# Side-chain changes in a minibinder against an Hpt domain-containing protein

The target was a bacterial Hpt domain-containing protein.

Target sequence: MPRVTIDPDLADLVPGYLGNRRADVDRIGAALAVSDFATVRRLGHSMKGTGGGYGFDEITRLGGGIEDAALVTDADTVRALNSELAHYLAVVEVDYGAASVFPDRPS

Starting binder sequence: MTIKERLEQLQQFIEKAKRQMKGVPEIAEEFKDDLEEIIEEYEELEERFKNGEDIDIDLSELEDKMIVFMINVVDAYKKLLKKLKEENQ

Predicted starting complex, target first:
């Protein structure tokens, strides 16, 4: 079961981040339906750029794979990776680590 | 969430970042230009939304940029604390 530990100073951004990744599954599906590989590539690139810094290394891997497959118009690979992304987002568990490092964080 | 609600939430995160950085002047100075870029992009997207444009993917990218920004700020703050701890032994 995949588990990610997130810095508590970033915790209130996590629901929006994961919500956008769930929306990306739908956006990629819609783009594929019209053979819009430029949009698929754009979405994969953005996903690759944000996942690793947060500790979501699987999202980084899947984003990079989607970008690469879109560059060569490999719809079957995009579809397979998008399905893997959807599954990952359904099962990933998030917990939060140590206390805030900022001096003025509200309690 | 609607686009309007996402814009409002992003604005709240930007204001929170301003408050947090104000308490740590060294970090505020290091990241002030990056935050100003995010604010400028936010204002552009807000105007485009008011003009009826579909900003969904552009807003998603700015939301992600805000997250990367905060990751870098937190990392820089942790490095600063480590340096100060080593200097005080």
């Amino acid at each position: 079961m995949p588990r990610v530990t997130i810095d508590p100073d970033l915790a209130d951004l996590v629901p929006g981040y994961l919500g956008n990744r769930r929306a990306d599954v739908d956006r990629i599906g819609a783009a594929l339906a019209v053979s819009d590989f430029a949009t698929v590539r754009r979405l994969g690139h953005s996903m690759k750029g944000t996942g690793g810094g947060y500790g979501f290394d699987e999202i980084t891997r899947l984003g990079g794979g989607i970008e690469d497959a879109a560059l060569v118009t490999d719809a079957d690979t995009v579809r397979a990776l998008n399905s893997e992304l959807a599954h990952y987002l359904a099962v990933v568990e998030v917990d939060y680590g140590a206390a805030s490092v900022f001096p003025d964080r509200p309690s | 969430m609607t686009i309007k609600e996402r814009l409002e939430q992003l604005q709240q995160f930007i204001e929170k970042a301003k408050r947090q950085m104000k308490g740590v002047p060294e970090i505020a100075e290091e990241f002030k230009d990056d935050l100003e870029e995010i604010i400028e992009e936010y204002e552009e997207l807000e105007e485009r939304f008011k003009n009826g444009e579909d900003i969904d993917i552009d807003l998603s990218e700015l939301e992600d940029k805000m997250i990367v920004f905060m990751i870098n700020v937190v990392d820089a703050y942790k490095k600063l604390l480590k340096k100060l701890k080593e200097e005080n032994q």

All structures and effects on binding described here were predicted by computer, and none was measured.

## 1. V68Y

The change V68Y, in the binder's helix 3, left predicted affinity about the same. Valine had rested against the target's T50, whereas the larger tyrosine only grazed the nearby G49, G52 and G53. Elsewhere, binder V24 lost contact with target P103, and binder V74 with target F102. The ring apparently found no pocket to fill, and the starting sequence remained the working design.

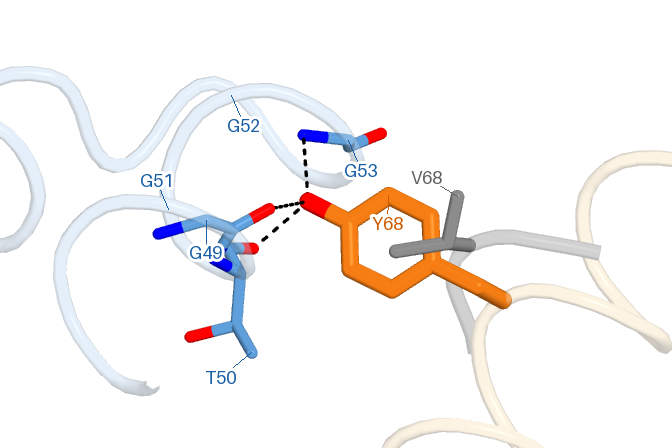
V68Y beside target residues G49 to G53, with the old side chain in gray, the new one in orange and the target's residues in blue. The close-ups each come from a single predicted structure, whose polar contacts are dashed; only those that persist from model to model count as bonds in the text.

## 2. M21F

Predicted affinity was essentially unchanged by M21F, in the binder's helix 1. Neither methionine nor phenylalanine made steady contact with the target, so the aromatic ring probably had nothing there to act on. The change was not kept.

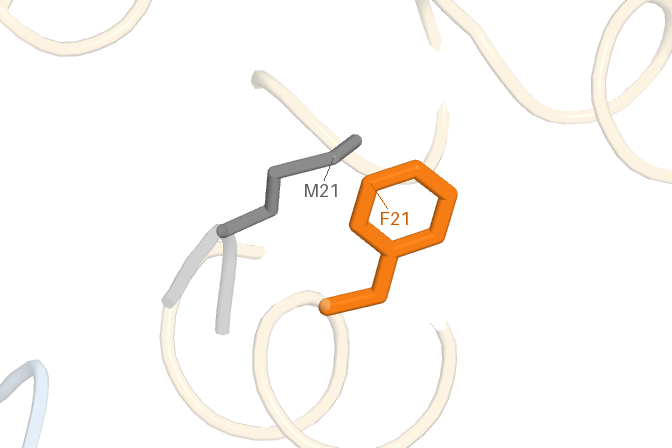
M21F, with no target residue close enough to be drawn.

## 3. D56E

The D56E mutant, changed in helix 3, had lower predicted affinity and was discarded. The binder's aspartate had formed a salt bridge with the target's R27. Glutamate, longer by a methylene group, kept that bridge and also lay against the arginine. These contacts did not explain the decline, although a more flexible side chain can cost more to hold in place.

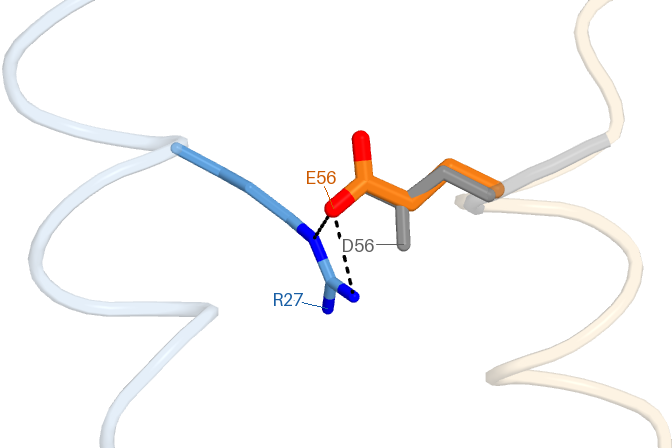
D56E next to the target's R27.

## 4. L81Y

With L81Y, far along the binder's helix 3, predicted affinity stayed about level. Leucine had only brushed the target's V101, and tyrosine made no lasting contact. This position seemed to lie at the fringe of the interface, where there was little to lose. Leucine was retained.

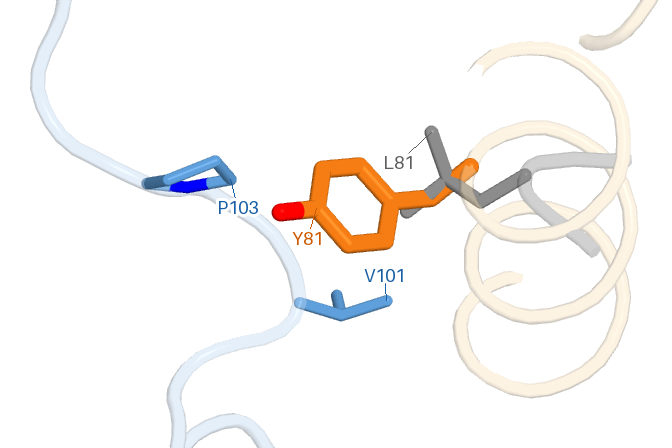
L81Y near the target's V101 and P103.

## 5. Q20Y

Q20Y, in the binder's helix 1, made no clear difference to predicted affinity. Glutamine had leaned on F102 in a target loop. Aromatic rings can pair favorably, but this tyrosine settled on neither F102 nor any other target residue, and binder V24 also lost touch with target P103. The change was not adopted.

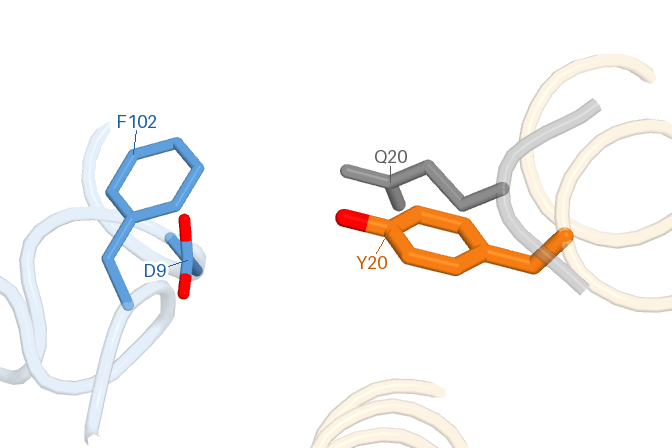
Q20Y with the target's D9 and F102.

## 6. Q20E

Q20E, at the same binder position, gave a predicted affinity close to that of the working design. Glutamate has nearly the shape of glutamine but carries a negative charge. It only skimmed the target's F102, and binder V24 again parted from target P103. Both replacements suggested that these peripheral contacts contributed little. Glutamine stayed.

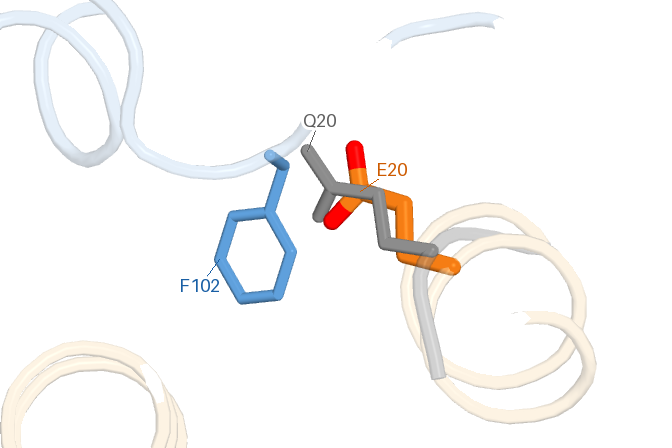
Q20E beside the target's F102.

## 7. E63Y

E63Y, in the binder's helix 3, raised predicted affinity. Glutamate had made a hydrogen bond with the target's N20. Tyrosine instead lay against target L13 and G16 and hydrogen-bonded to the backbone of L13. Glycine has no side chain and leaves an open patch on a helix, so a flat ring with a polar tip probably suited this surface well.

Elsewhere, binder R19 gained a salt bridge with target D104, while binder V74 lost contact with target F102. This mutant became the working design.

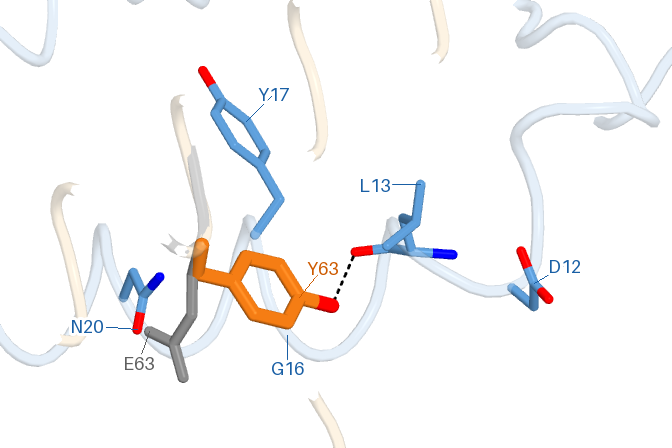
E63Y with the target's D12, L13, G16, Y17 and N20.

## 8. Y77K

Predicted affinity fell with Y77K, in the binder's helix 3. Tyrosine had nestled against the target's V101, F102 and P103 and hydrogen-bonded to the backbone of V101. Lysine held on to none of them, plausibly because a flexible, charged side chain was a poor partner for this nonpolar stretch of loop. The binder's R19 also lost its salt bridge with target D104, and its Q20 drew away from target F102 and D104. The change was dropped.

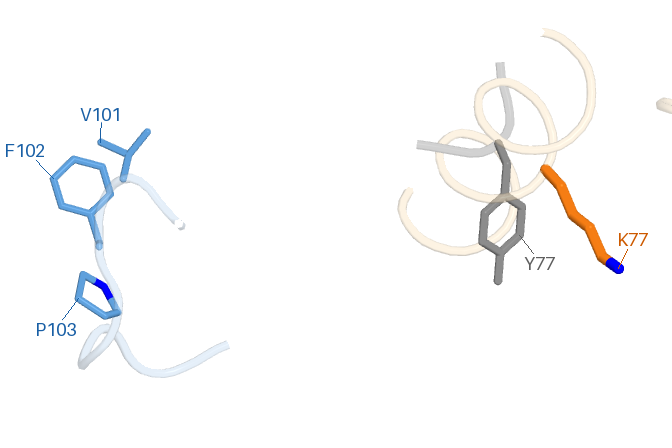
Y77K by the target's V101, F102 and P103.

## 9. I57E

The change I57E, in the binder's helix 3, lowered predicted affinity. Isoleucine had fitted against the target's R27, R42 and L43. Glutamate replaced this with a salt bridge to R42, while the neighboring binder D58 lost its own bridge to that arginine. Binder S60 gained hydrogen bonds to target N20 and R27, and binder D64 to N20, but binder R19 and Q20 let go of target D104.

The new polar contacts apparently could not make up for the lost nonpolar fit. An arginine offers a hydrocarbon stem as well as a charge, so an acid is not always its best neighbor. Isoleucine was kept.

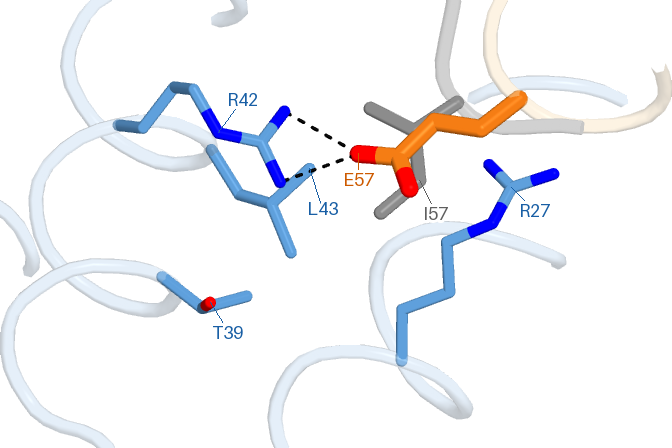
I57E among the target's R27, T39, R42 and L43.

## 10. Y77A

The Y77A mutant roughly matched the working design in predicted affinity. Alanine still touched the target's V101 and F102, though the contact with P103 and the backbone hydrogen bond were gone. Binder R19 and Q20 also separated from target D104.

Set beside Y77K, this suggested that the ring and its hydrogen bond were dispensable as long as some nonpolar contact with the loop remained. With no gain, the working design kept its tyrosine.

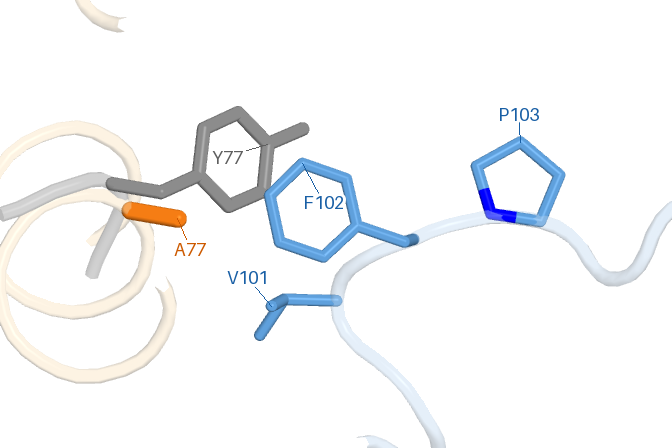
Y77A by the target's V101, F102 and P103.

## 11. I71V

Shortening a helix 3 side chain with I71V had no clear effect on predicted affinity. The binder's isoleucine had touched the target's L10, G53 and Y54, and valine reached only L10 and G53. Binder Q20 gained a hydrogen bond to the backbone of target P103, while binder R19 lost its bridge to target D104. A smaller hydrophobic residue seemed sufficient here, but the change was not carried forward.

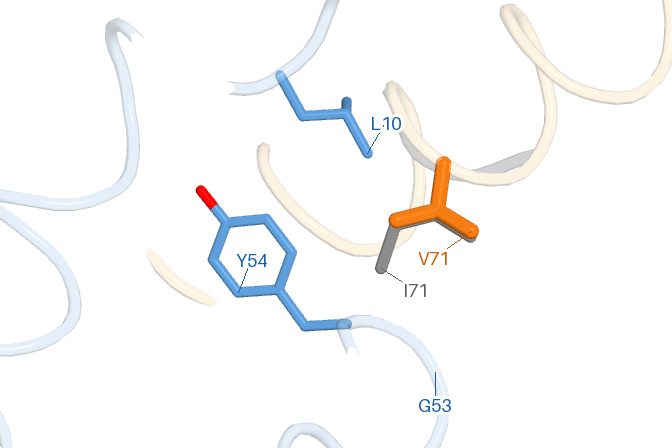
I71V with the target's L10, G53 and Y54.

## 12. E61W

Predicted affinity was far lower after E61W, in the binder's helix 3. Glutamate had both lain along the target's R42 and formed a salt bridge with it. Tryptophan stayed against the arginine but could not pair with its charge. Binder S60 gained a hydrogen bond to target R27 and binder V74 regained target F102, while binder R19 and Q20 lost target D104.

The missing bridge to R42 was the likeliest cause, though the bulk of tryptophan may have contributed. The D104 contacts were a poor explanation, since Y77A had lost them without a clear penalty. The mutant was discarded.

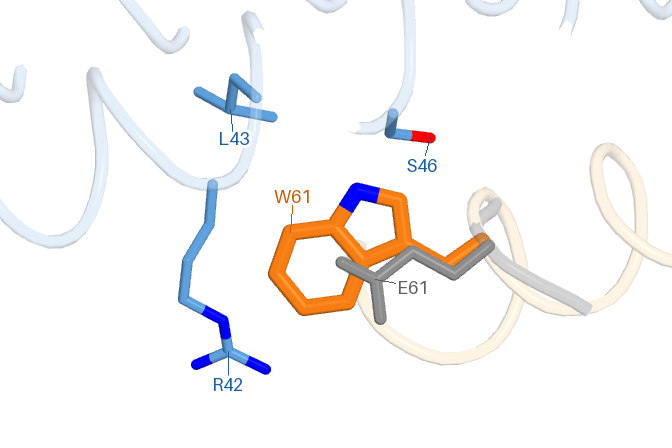
E61W near the target's R42, L43 and S46.

## 13. F13I

F13I, in the binder's helix 1, gave lower predicted affinity. Phenylalanine had spanned the target's D12 and L13, whereas isoleucine reached only L13. Once more, binder R19 and Q20 came away from target D104. Both side chains are hydrophobic, so the ring's reach and broad face probably mattered. Phenylalanine remained in place.

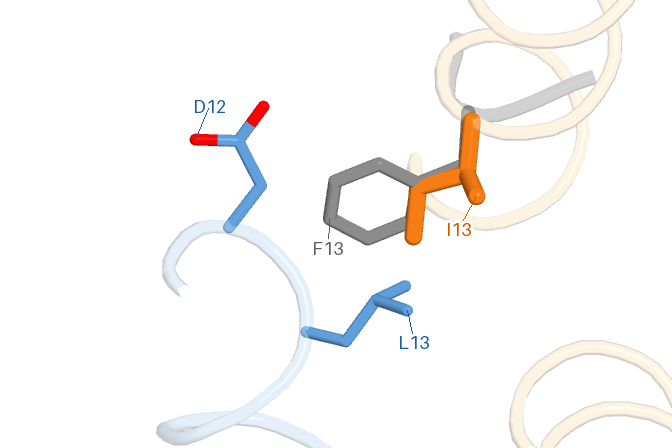
F13I beside the target's D12 and L13.

## 14. I67F

The I67F mutant, changed in the binder's helix 3, had higher predicted affinity. Isoleucine had contacted the target's L13, Y17 and Y54. Phenylalanine kept L13 and Y17 and traded Y54 for V14, probably filling this hydrophobic stretch of the target helix more fully.

Around it, binder Y63 gained contact with target Y17, and binder V74 with target D7. Binder D64 switched a hydrogen bond from target S46 to N20, binder I71 left target G53, and the bridge from binder R19 to target D104 disappeared. These shifts may have shared in the effect. The working design now carried both E63Y and I67F.

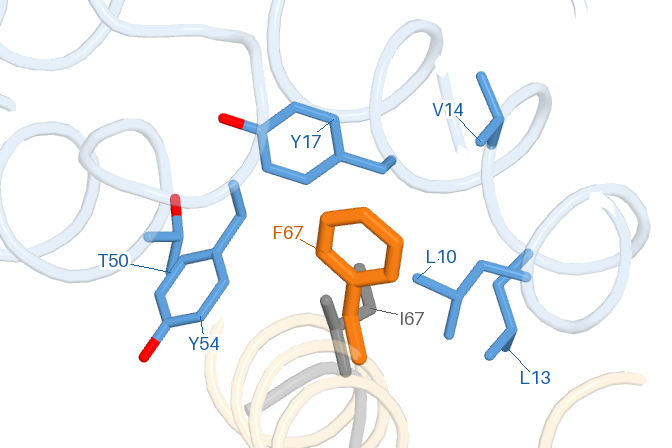
I67F among the target's L10, L13, V14, Y17, T50 and Y54.

## 15. D56E

Repeated on the new working design, D56E again lowered predicted affinity. This time the binder's glutamate lost the salt bridge and made only glancing contact with the target's R27. Binder I57 also pulled away from target R42 and L43, and binder R6 no longer sat near the like-charged R27.

Because the earlier D56E mutant had declined with its bridge intact, a broken bridge could not be the whole explanation. The shorter aspartate seemed to fit better in both backgrounds, and it was retained.

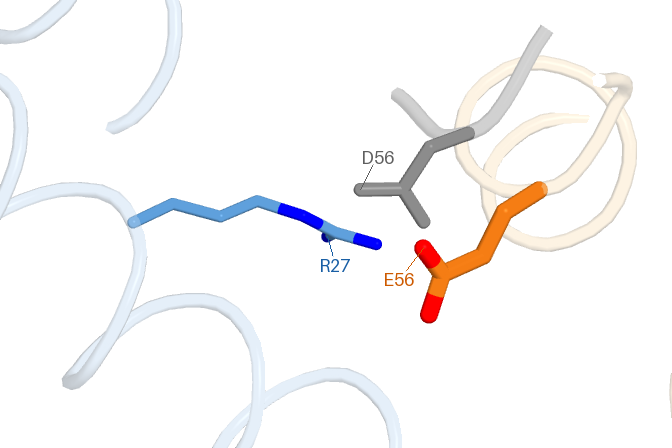
D56E with the target's R27.

## 16. I71W

Predicted affinity held roughly steady with I71W. Tryptophan preserved the binder isoleucine's contacts with the target's L10 and Y54 and extended to I6, while binder I57 gained contact with target R27. Together with I71V, this suggested that the site accepted hydrophobic residues of very different sizes without rewarding extra bulk. The change was not kept.

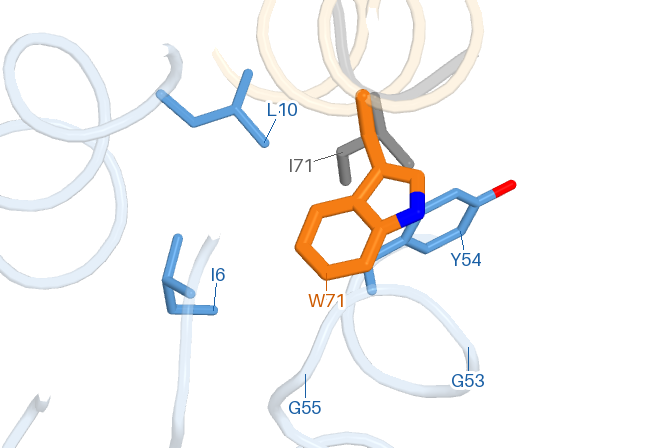
I71W with the target's I6, L10, G53, Y54 and G55.

## 17. S60N

S60N, in the binder's helix 3, resulted in lower predicted affinity. Serine had sat at the edge of contact with the target's N20, R21 and R27. Asparagine pressed against N20 and hydrogen-bonded to target D24. The added contacts did not account for the decline, though a larger polar group may have been costly to strip of water in this charged spot. Serine stayed.

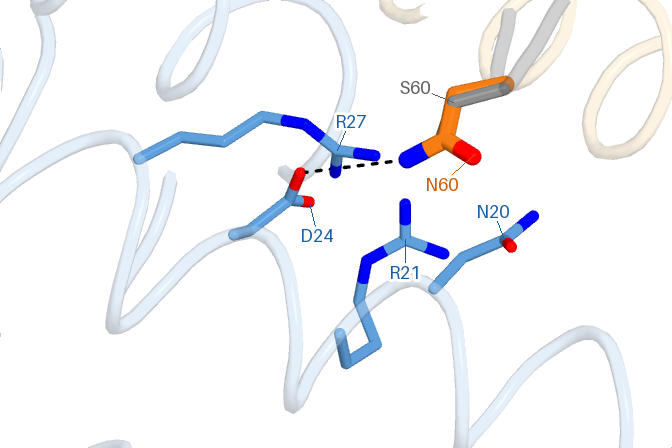
S60N among the target's N20, R21, D24 and R27.

## The final design and what the target favors

The best design carried E63Y and I67F. Its predicted affinity was far higher than that of the starting binder, and its interface was modelled with confidence.

Final binder sequence: MTIKERLEQLQQFIEKAKRQMKGVPEIAEEFKDDLEEIIEEYEELEERFKNGEDIDIDLSELYDKMFVFMINVVDAYKKLLKKLKEENQ

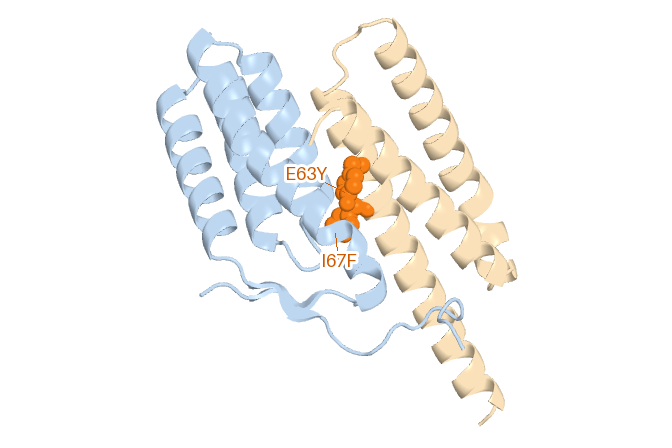
The whole final complex, with the target in pale blue, the binder in pale orange and the side chains that differ from the start as orange spheres.

The predictions favored aromatic side chains against the target helix running from D12 to Y17. Binder Y63 covered L13, G16 and Y17 and hydrogen-bonded to the backbone, F67 met L13, V14 and Y17, and F13 spanned D12 and L13. Smaller aliphatic residues did less well at binder positions 13 and 67.

Around the target's R27 and R42, the predictions favored a short acid at binder position 56, glutamate at 61 and nonpolar isoleucine at 57, with a small serine at 60. Binder D58, D64, K16 and K78 formed further salt bridges, to target R42, R21, D12 and D7 respectively, but were never varied.

Binder position 71, by target L10, tolerated small and large hydrophobic residues, and position 77, on the target's V101 to P103 loop, accepted tyrosine or alanine. The changes tried at binder positions 20, 21, 68 and 81 offered no predicted gain.

Above all, the predictions argued against trading the acid at binder position 61 for a bulky ring. They also disfavored putting a charge on the nonpolar contacts at 57 and 77, and lengthening the side chains at 56 and 60, even where doing so added a contact.